# Designing a nanobody against an excisionase family DNA-binding protein

How does a binder grip a surface where charged and oily groups sit side by side? This site, on an excisionase family DNA-binding protein from an Actinomycetes bacterium, mixes arginines and acidic residues with a tyrosine and aliphatic side chains. Covering the nonpolar parts is generally favorable, but polar groups stripped of water need new partners.

Target sequence: MSERQITEWLSSGDAAELLGIGTRTLYRFIDEGRLPAYRFGRVIRLQRHEVESFVSSCRIEPGSLDHLHPELAVTEISQIASSAM

The starting binder is a 125-residue nanobody: QVQLVESGGGSVQAGGSLRLSCAASGNTDILALLGWFRQGPGKEREGVASINWDDGSTYYTDSVKGRFTISQDNAKNTIYLQMNSLKPEDTAMYFCAGVMEIFGDPLDPDNYFYWGRGTQVTVSS

Predicted complex (target, then binder):
Amino acid sequence: MSERQITEWLSSGDAAELLGIGTRTLYRFIDEGRLPAYRFGRVIRLQRHEVESFVSSCRIEPGSLDHLHPELAVTEISQIASSAM
Amino acid sequence: QVQLVESGGGSVQAGGSLRLSCAASGNTDILALLGWFRQGPGKEREGVASINWDDGSTYYTDSVKGRFTISQDNAKNTIYLQMNSLKPEDTAMYFCAGVMEIFGDPLDPDNYFYWGRGTQVTVSS
Repeated sequence: MSERQITEWLSSGDAAELLGIGTRTLYRFIDEGRLPAYRFGRVIRLQRHEVESFVSSCRIEPGSLDHLHPELAVTEISQIASSAM
Repeated sequence: QVQLVESGGGSVQAGGSLRLSCAASGNTDILALLGWFRQGPGKEREGVASINWDDGSTYYTDSVKGRFTISQDNAKNTIYLQMNSLKPEDTAMYFCAGVMEIFGDPLDPDNYFYWGRGTQVTVSS
């Protein structure tokens, strides 16, 4: 007997809620081709594992943005110094 | 990505007719619903007519029933709005809009994702 992955289908609302975003942002990700979706007649559905794969692709590696926010690093040091006072 | 381009707007006397066109391009297979919206001076954008891209079902706001007809030509990826018996109250910027699923009111602009830049319709007394 072949083993098959049981597909968990999410509505657009459920997928947006799982990602913590609005439906308009979800549509943008689908429109951009970044998030796979399936049209079943009048509605769309998303596979949970594809939403989870999308999340993995969105991960910002820790420290990869330090060069974009040097002021935040300085602010943290300043707050520590202020607390010592 | 889907682009929507309206055409056919203009000026006409009350009682006259105009036909608007909206050409869709890009990944148009994603579209489930397309429609026409309008925004008059000092008013909020409102739904006029919409059409289910797959089965051709149509929806109209009450004020245009019997006067306006939405239609589609899927071979040209285009929808039309035939506007007959035009009234000064129909003066507005008319927008084409689309979305990838039908959820909620098909005439509510908040349910649409893709938007054209609009075409002006002016109906003089």

All structures and outcomes here are computed predictions, and none has been checked by experiment. Numbering runs sequentially along each chain, not by an antibody scheme.

The target presents S12, R24, Y27, R28, I30 and D31 on helices, R39, V43 and I44 on strands, and R42 on a loop. The nanobody meets them mostly with CDR3, helped by CDR1 and its N-terminus. Each round tests one binder mutation against the running best, initially the starting design.

## D110E

What does a longer acidic side chain do at CDR3 position 110? Predicted affinity stays about the same. D110 has no steady contact, while E110 makes a backbone hydrogen bond with target R24. The new bond brings no clear benefit, and the mutation is not kept.

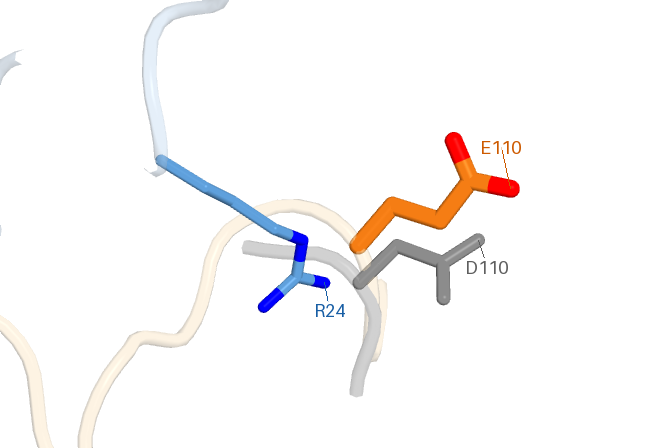
D110E beside target R24, with the old side chain gray, the new one orange and target residues blue. In every panel, a dashed line is a polar contact in that particular model; the text counts only contacts that most of the models share.

## M100R

Can arginine stand in for methionine in CDR3? Predicted affinity falls sharply. M100 nestles against target Y27, I30 and I44, whereas the mutant cannot be placed reliably. Both side chains are long and flexible, but arginine's charge is probably costly to bury in this nonpolar patch.

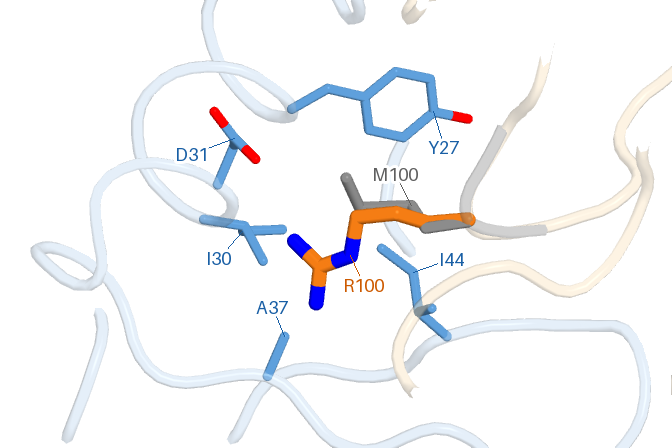
M100R overlaid on the earlier pose, with target Y27, I30, D31, A37 and I44.

## L31G

What happens when CDR1's L31 loses its side chain? There is a steep fall in predicted affinity, and no dependable binding pose emerges. L31 hydrogen-bonds to target R39 through its backbone, which glycine also has. The contacts therefore leave the result unexplained, though leucine may help shape the loop.

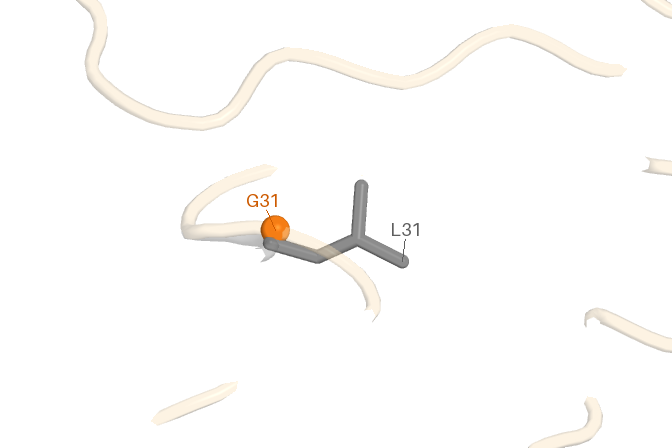
L31G overlaid on the earlier pose, with no target residue near enough to draw.

## I102L

Does swapping isoleucine for its isomer matter in CDR3? Predicted affinity falls. Both residues lie against target R42 and pair with it backbone to backbone. Binder D55 gains a salt bridge to R42, but binder V99 loses its packing on target Y27, which may outweigh the gain.

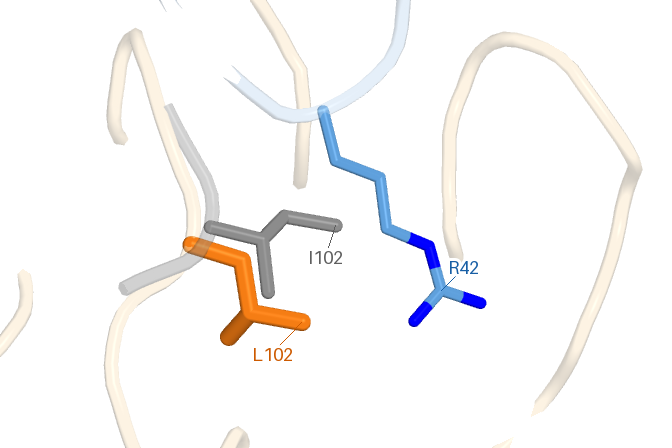
I102L beside target R42.

## L31D

How does aspartate fare at CDR1 position 31? Predicted affinity drops a long way. Leucine's backbone bond to target R39 gives way to an uncertain pose. An acid might seem a natural partner for that arginine, but it apparently cannot replace whatever support leucine gives the loop.

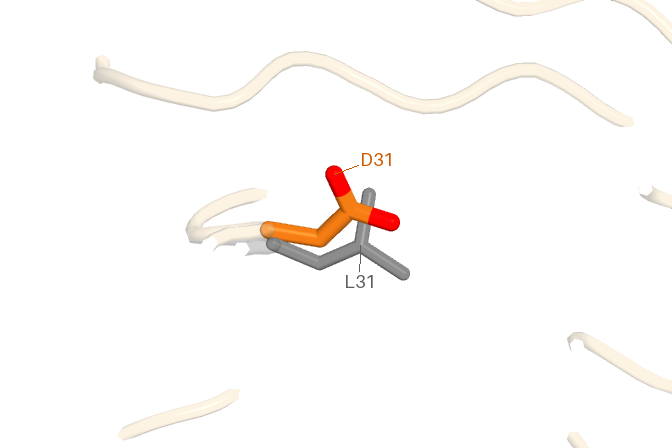
L31D overlaid on the earlier pose, with no target residue within drawing range.

## F113M

Can methionine do the work of a phenylalanine in CDR3? Predicted affinity falls heavily. F113 rests on a helix, against target R24, Y27, R28 and D31, while the mutant has no reliable placement. Being hydrophobic seems insufficient, perhaps because a flat, rigid ring covers these side chains better.

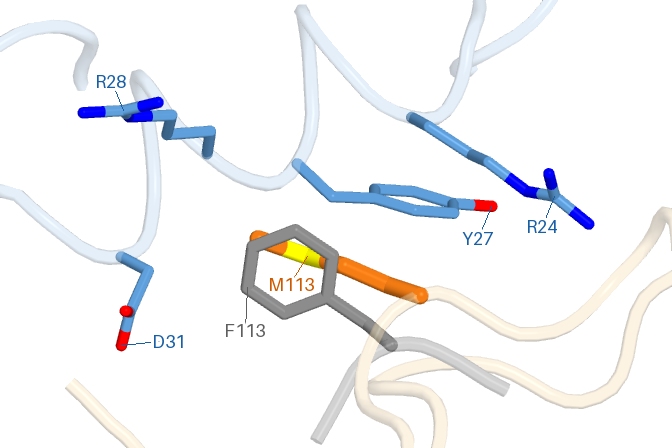
F113M with target R24, Y27, R28 and D31.

## E101I

What if CDR3's E101 becomes nonpolar? The fall in predicted affinity is large, and the pose becomes uncertain. E101 packs against target Y27, V43 and I44, and hydrogen-bonds to S12, Y27 and the backbone of I44. Isoleucine could offer packing, but its side chain would likely leave those polar groups unsatisfied.

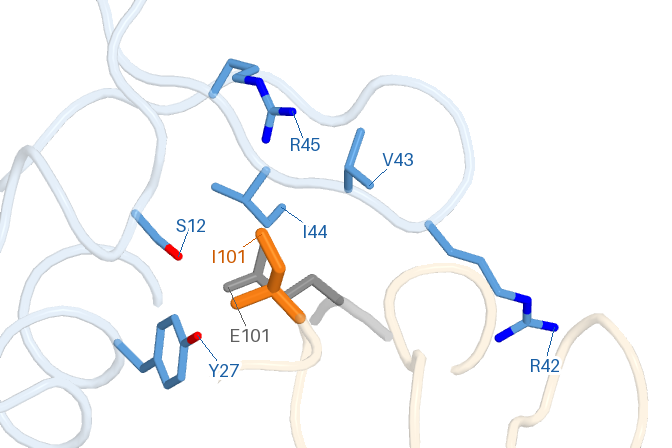
E101I with target S12, Y27, R42, V43, I44 and R45.

## F113E

How does a negative charge do at CDR3 position 113? Predicted affinity plunges, and no trustworthy pose is found. Glutamate could in principle pair with target R24 or R28, but it gives up the ring's broad packing surface and could repel target D31. As with methionine, the missing ring is a plausible cause.

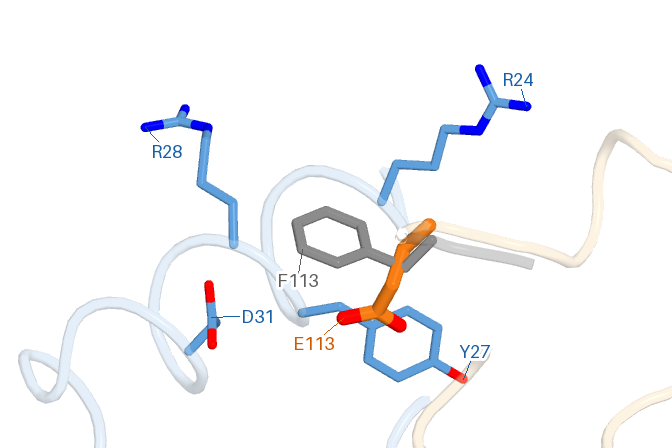
F113E with target R24, Y27, R28 and D31.

## L34M

What does methionine change at CDR1 position 34? Predicted affinity holds roughly level. Neither side chain touches the target consistently, so this conservative swap has little to act on. The starting design remains the running best.

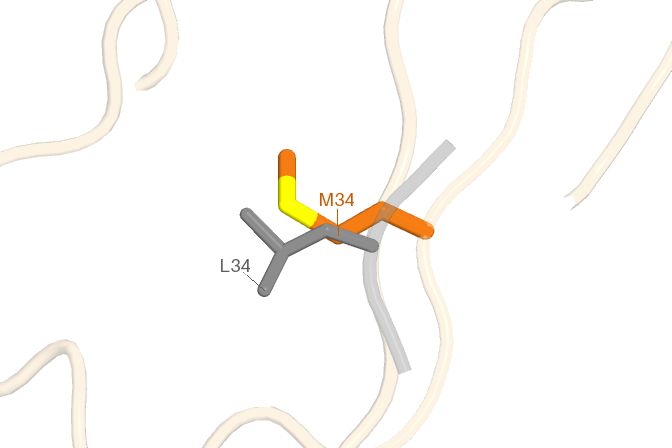
L34M, with no target residue close enough to show.

## D29R

What follows from reversing a charge in CDR1? Predicted affinity falls. D29 makes a backbone hydrogen bond to target R39, which R29 only grazes, possibly because like charges repel. Binder Q1, V2 and N27 rearrange their contacts around target D31. Meanwhile, binder L31 loses its bond to R39, and binder V99 slips off target Y27.

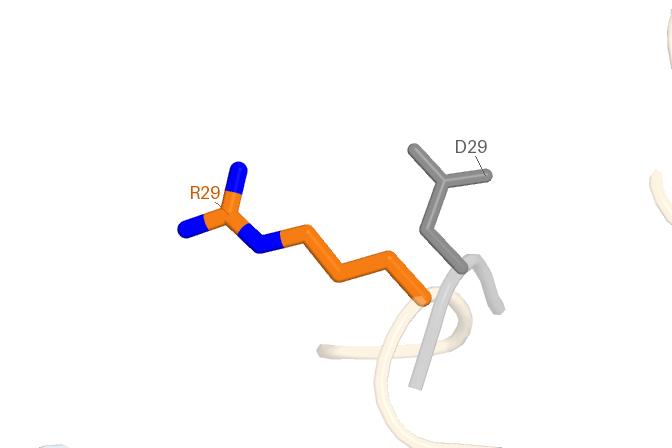
D29R, with no target residue near enough to appear.

## V99I

How does an extra carbon affect CDR3 position 99? Predicted affinity goes down. Valine packs against target Y27, yet the larger isoleucine hardly reaches it. Binder F113 also loses its packing on target R24, although binder D110 gains a backbone bond there. The added bulk may shift the loop.

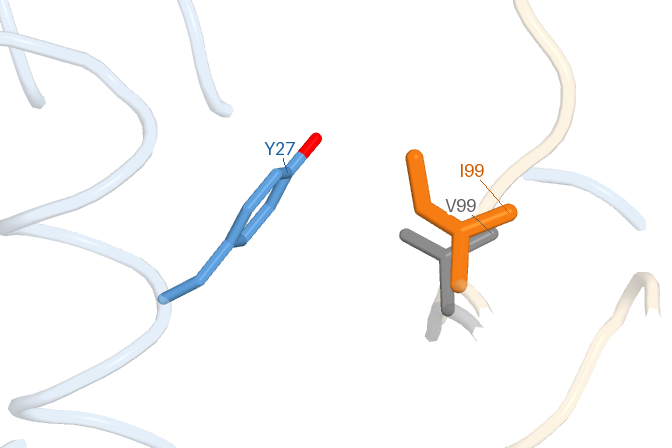
V99I beside target Y27.

## I30D

What does an acid do in place of the binder's I30, in CDR1? Predicted affinity falls. The isoleucine brushes target I30 and R39, while aspartate only brushes R39 and forms no salt bridge. Binder L31 loses its backbone bond to R39, suggesting a disturbed loop.

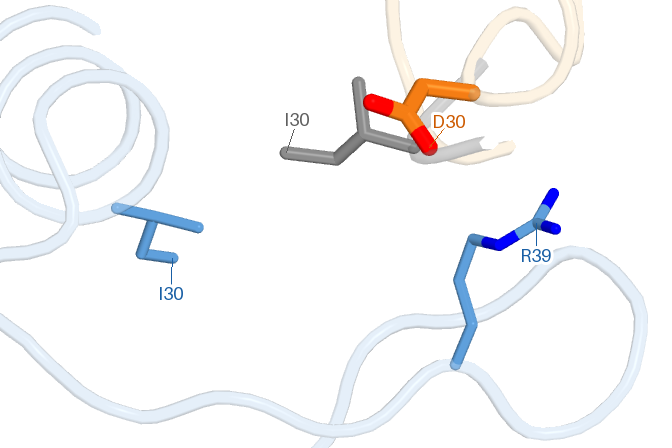
Binder I30D with target I30 and R39.

## I102D

And what does an acid do in place of CDR3's I102? Predicted affinity rises. Aspartate keeps the backbone pairing and packing with target R42 and adds a salt bridge. From CDR2, D55 also forms a salt bridge to R42 and S57 hydrogen-bonds to it, though binder L31 loses its bond to target R39. Polar surroundings appear to suit R42, and I102D becomes the running best.

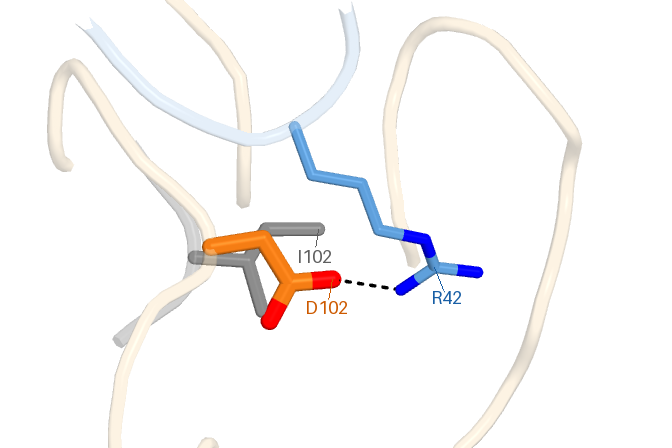
I102D beside target R42.

## D102Q

What happens when that aspartate becomes a neutral glutamine? Predicted affinity rises again. Q102 gives up the salt bridge but retains the backbone pairing and packing with target R42. Binder D29 and L31 now make backbone hydrogen bonds to target R39. Glutamine may provide polarity while letting CDR1 settle better. The design with Q102 is carried forward as the running best.

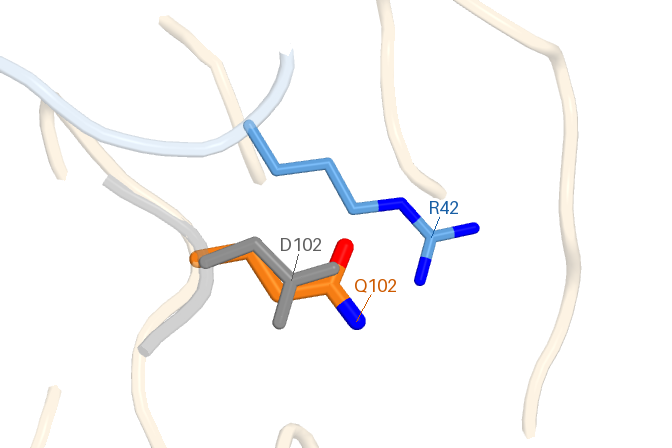
D102Q beside target R42.

## Y114F

How much does a hydroxyl matter on CDR3's Y114? Without it, predicted affinity falls sharply and the pose is unreliable. Y114 both packs against target D31 and hydrogen-bonds to it. Phenylalanine keeps the ring but has no side-chain donor, which points to that bond as an important anchor.

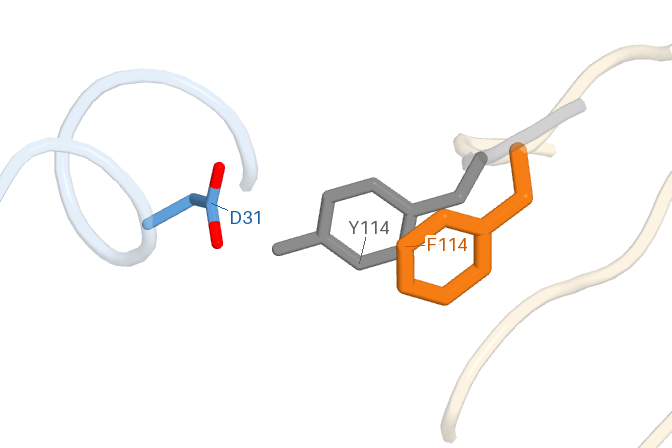
Y114F beside target D31.

## Q102G

Is backbone alone enough at CDR3 position 102? Predicted affinity takes a large fall. Glycine scarcely meets target R42, losing both the packing and the backbone pairing. Binder A32 now packs on R42, but binder S57, L31 and V99 lose their contacts with target R42, R39 and Y27, respectively. A side chain here probably steadies the loop.

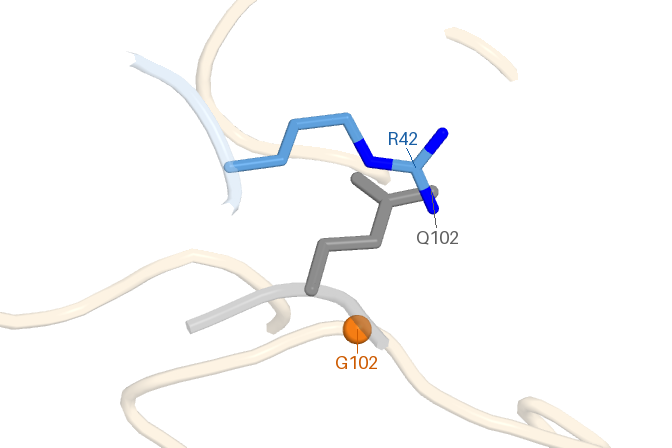
Q102G beside target R42.

## L31Y

How does a large aromatic residue fare at CDR1 position 31? Predicted affinity falls steeply. The mutant cannot be positioned with confidence, so the fate of the backbone bond to target R39 is unknown. Together with glycine and aspartate, this suggests that the loop depends on leucine's size and nonpolar character.

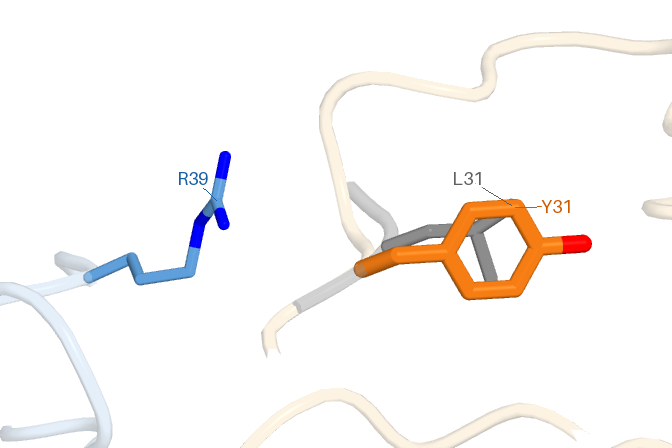
L31Y beside target R39.

## V99T

Can threonine, shaped like valine but polar, serve at CDR3 position 99? Predicted affinity falls a great deal. T99 makes only slight contact with target Y27, and binder F113 loses its packing on target R24. Isoleucine shows the same losses, so both shape and nonpolar character seem to matter.

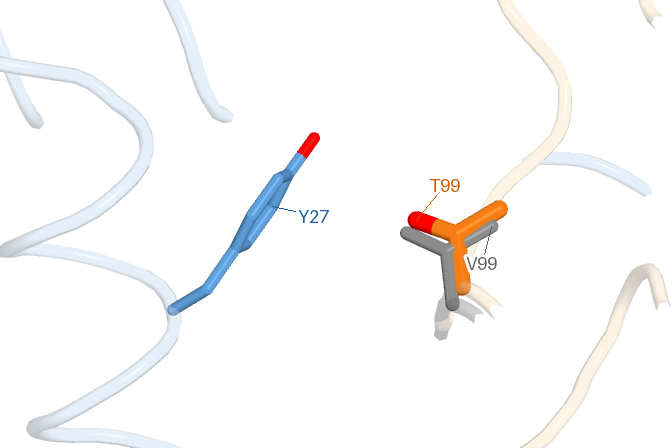
V99T beside target Y27.

## The resulting design

The overall best differs from the start only by I102Q, reached through aspartate. Its predicted affinity is higher than the starting design's, and its interface is modelled with moderate confidence.

Final sequence: QVQLVESGGGSVQAGGSLRLSCAASGNTDILALLGWFRQGPGKEREGVASINWDDGSTYYTDSVKGRFTISQDNAKNTIYLQMNSLKPEDTAMYFCAGVMEQFGDPLDPDNYFYWGRGTQVTVSS

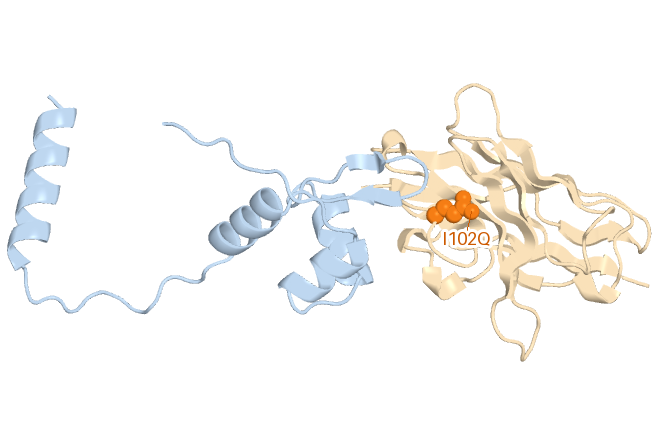
The final complex, with the target pale blue, the binder pale orange and the changed side chain as orange spheres.

## What this target wants

The predictions favor a CDR3 core built around target Y27. Binder V99 supplies a small nonpolar side chain, M100 covers target Y27, I30 and I44, and E101 bonds to target S12, Y27 and I44. Along the helix, they favor a flat aromatic ring at binder position 113 and a tyrosine at 114 to bond with target D31.

Against target R42, they favor a polar residue at binder position 102 that preserves the backbone pairing, with glutamine ahead of aspartate. CDR2's D55, S57 and Y59 add polar contacts to the same arginine. Target R39 is held by the backbone of binder D29, I30 and L31, whose side chains are best retained.

The predictions argue against charge at binder position 100, a nonpolar residue at 101, glycine at 102, and extra bulk or polarity at 99. They also discourage adding an acid merely because an arginine is nearby, especially at the cost of existing packing or loop shape.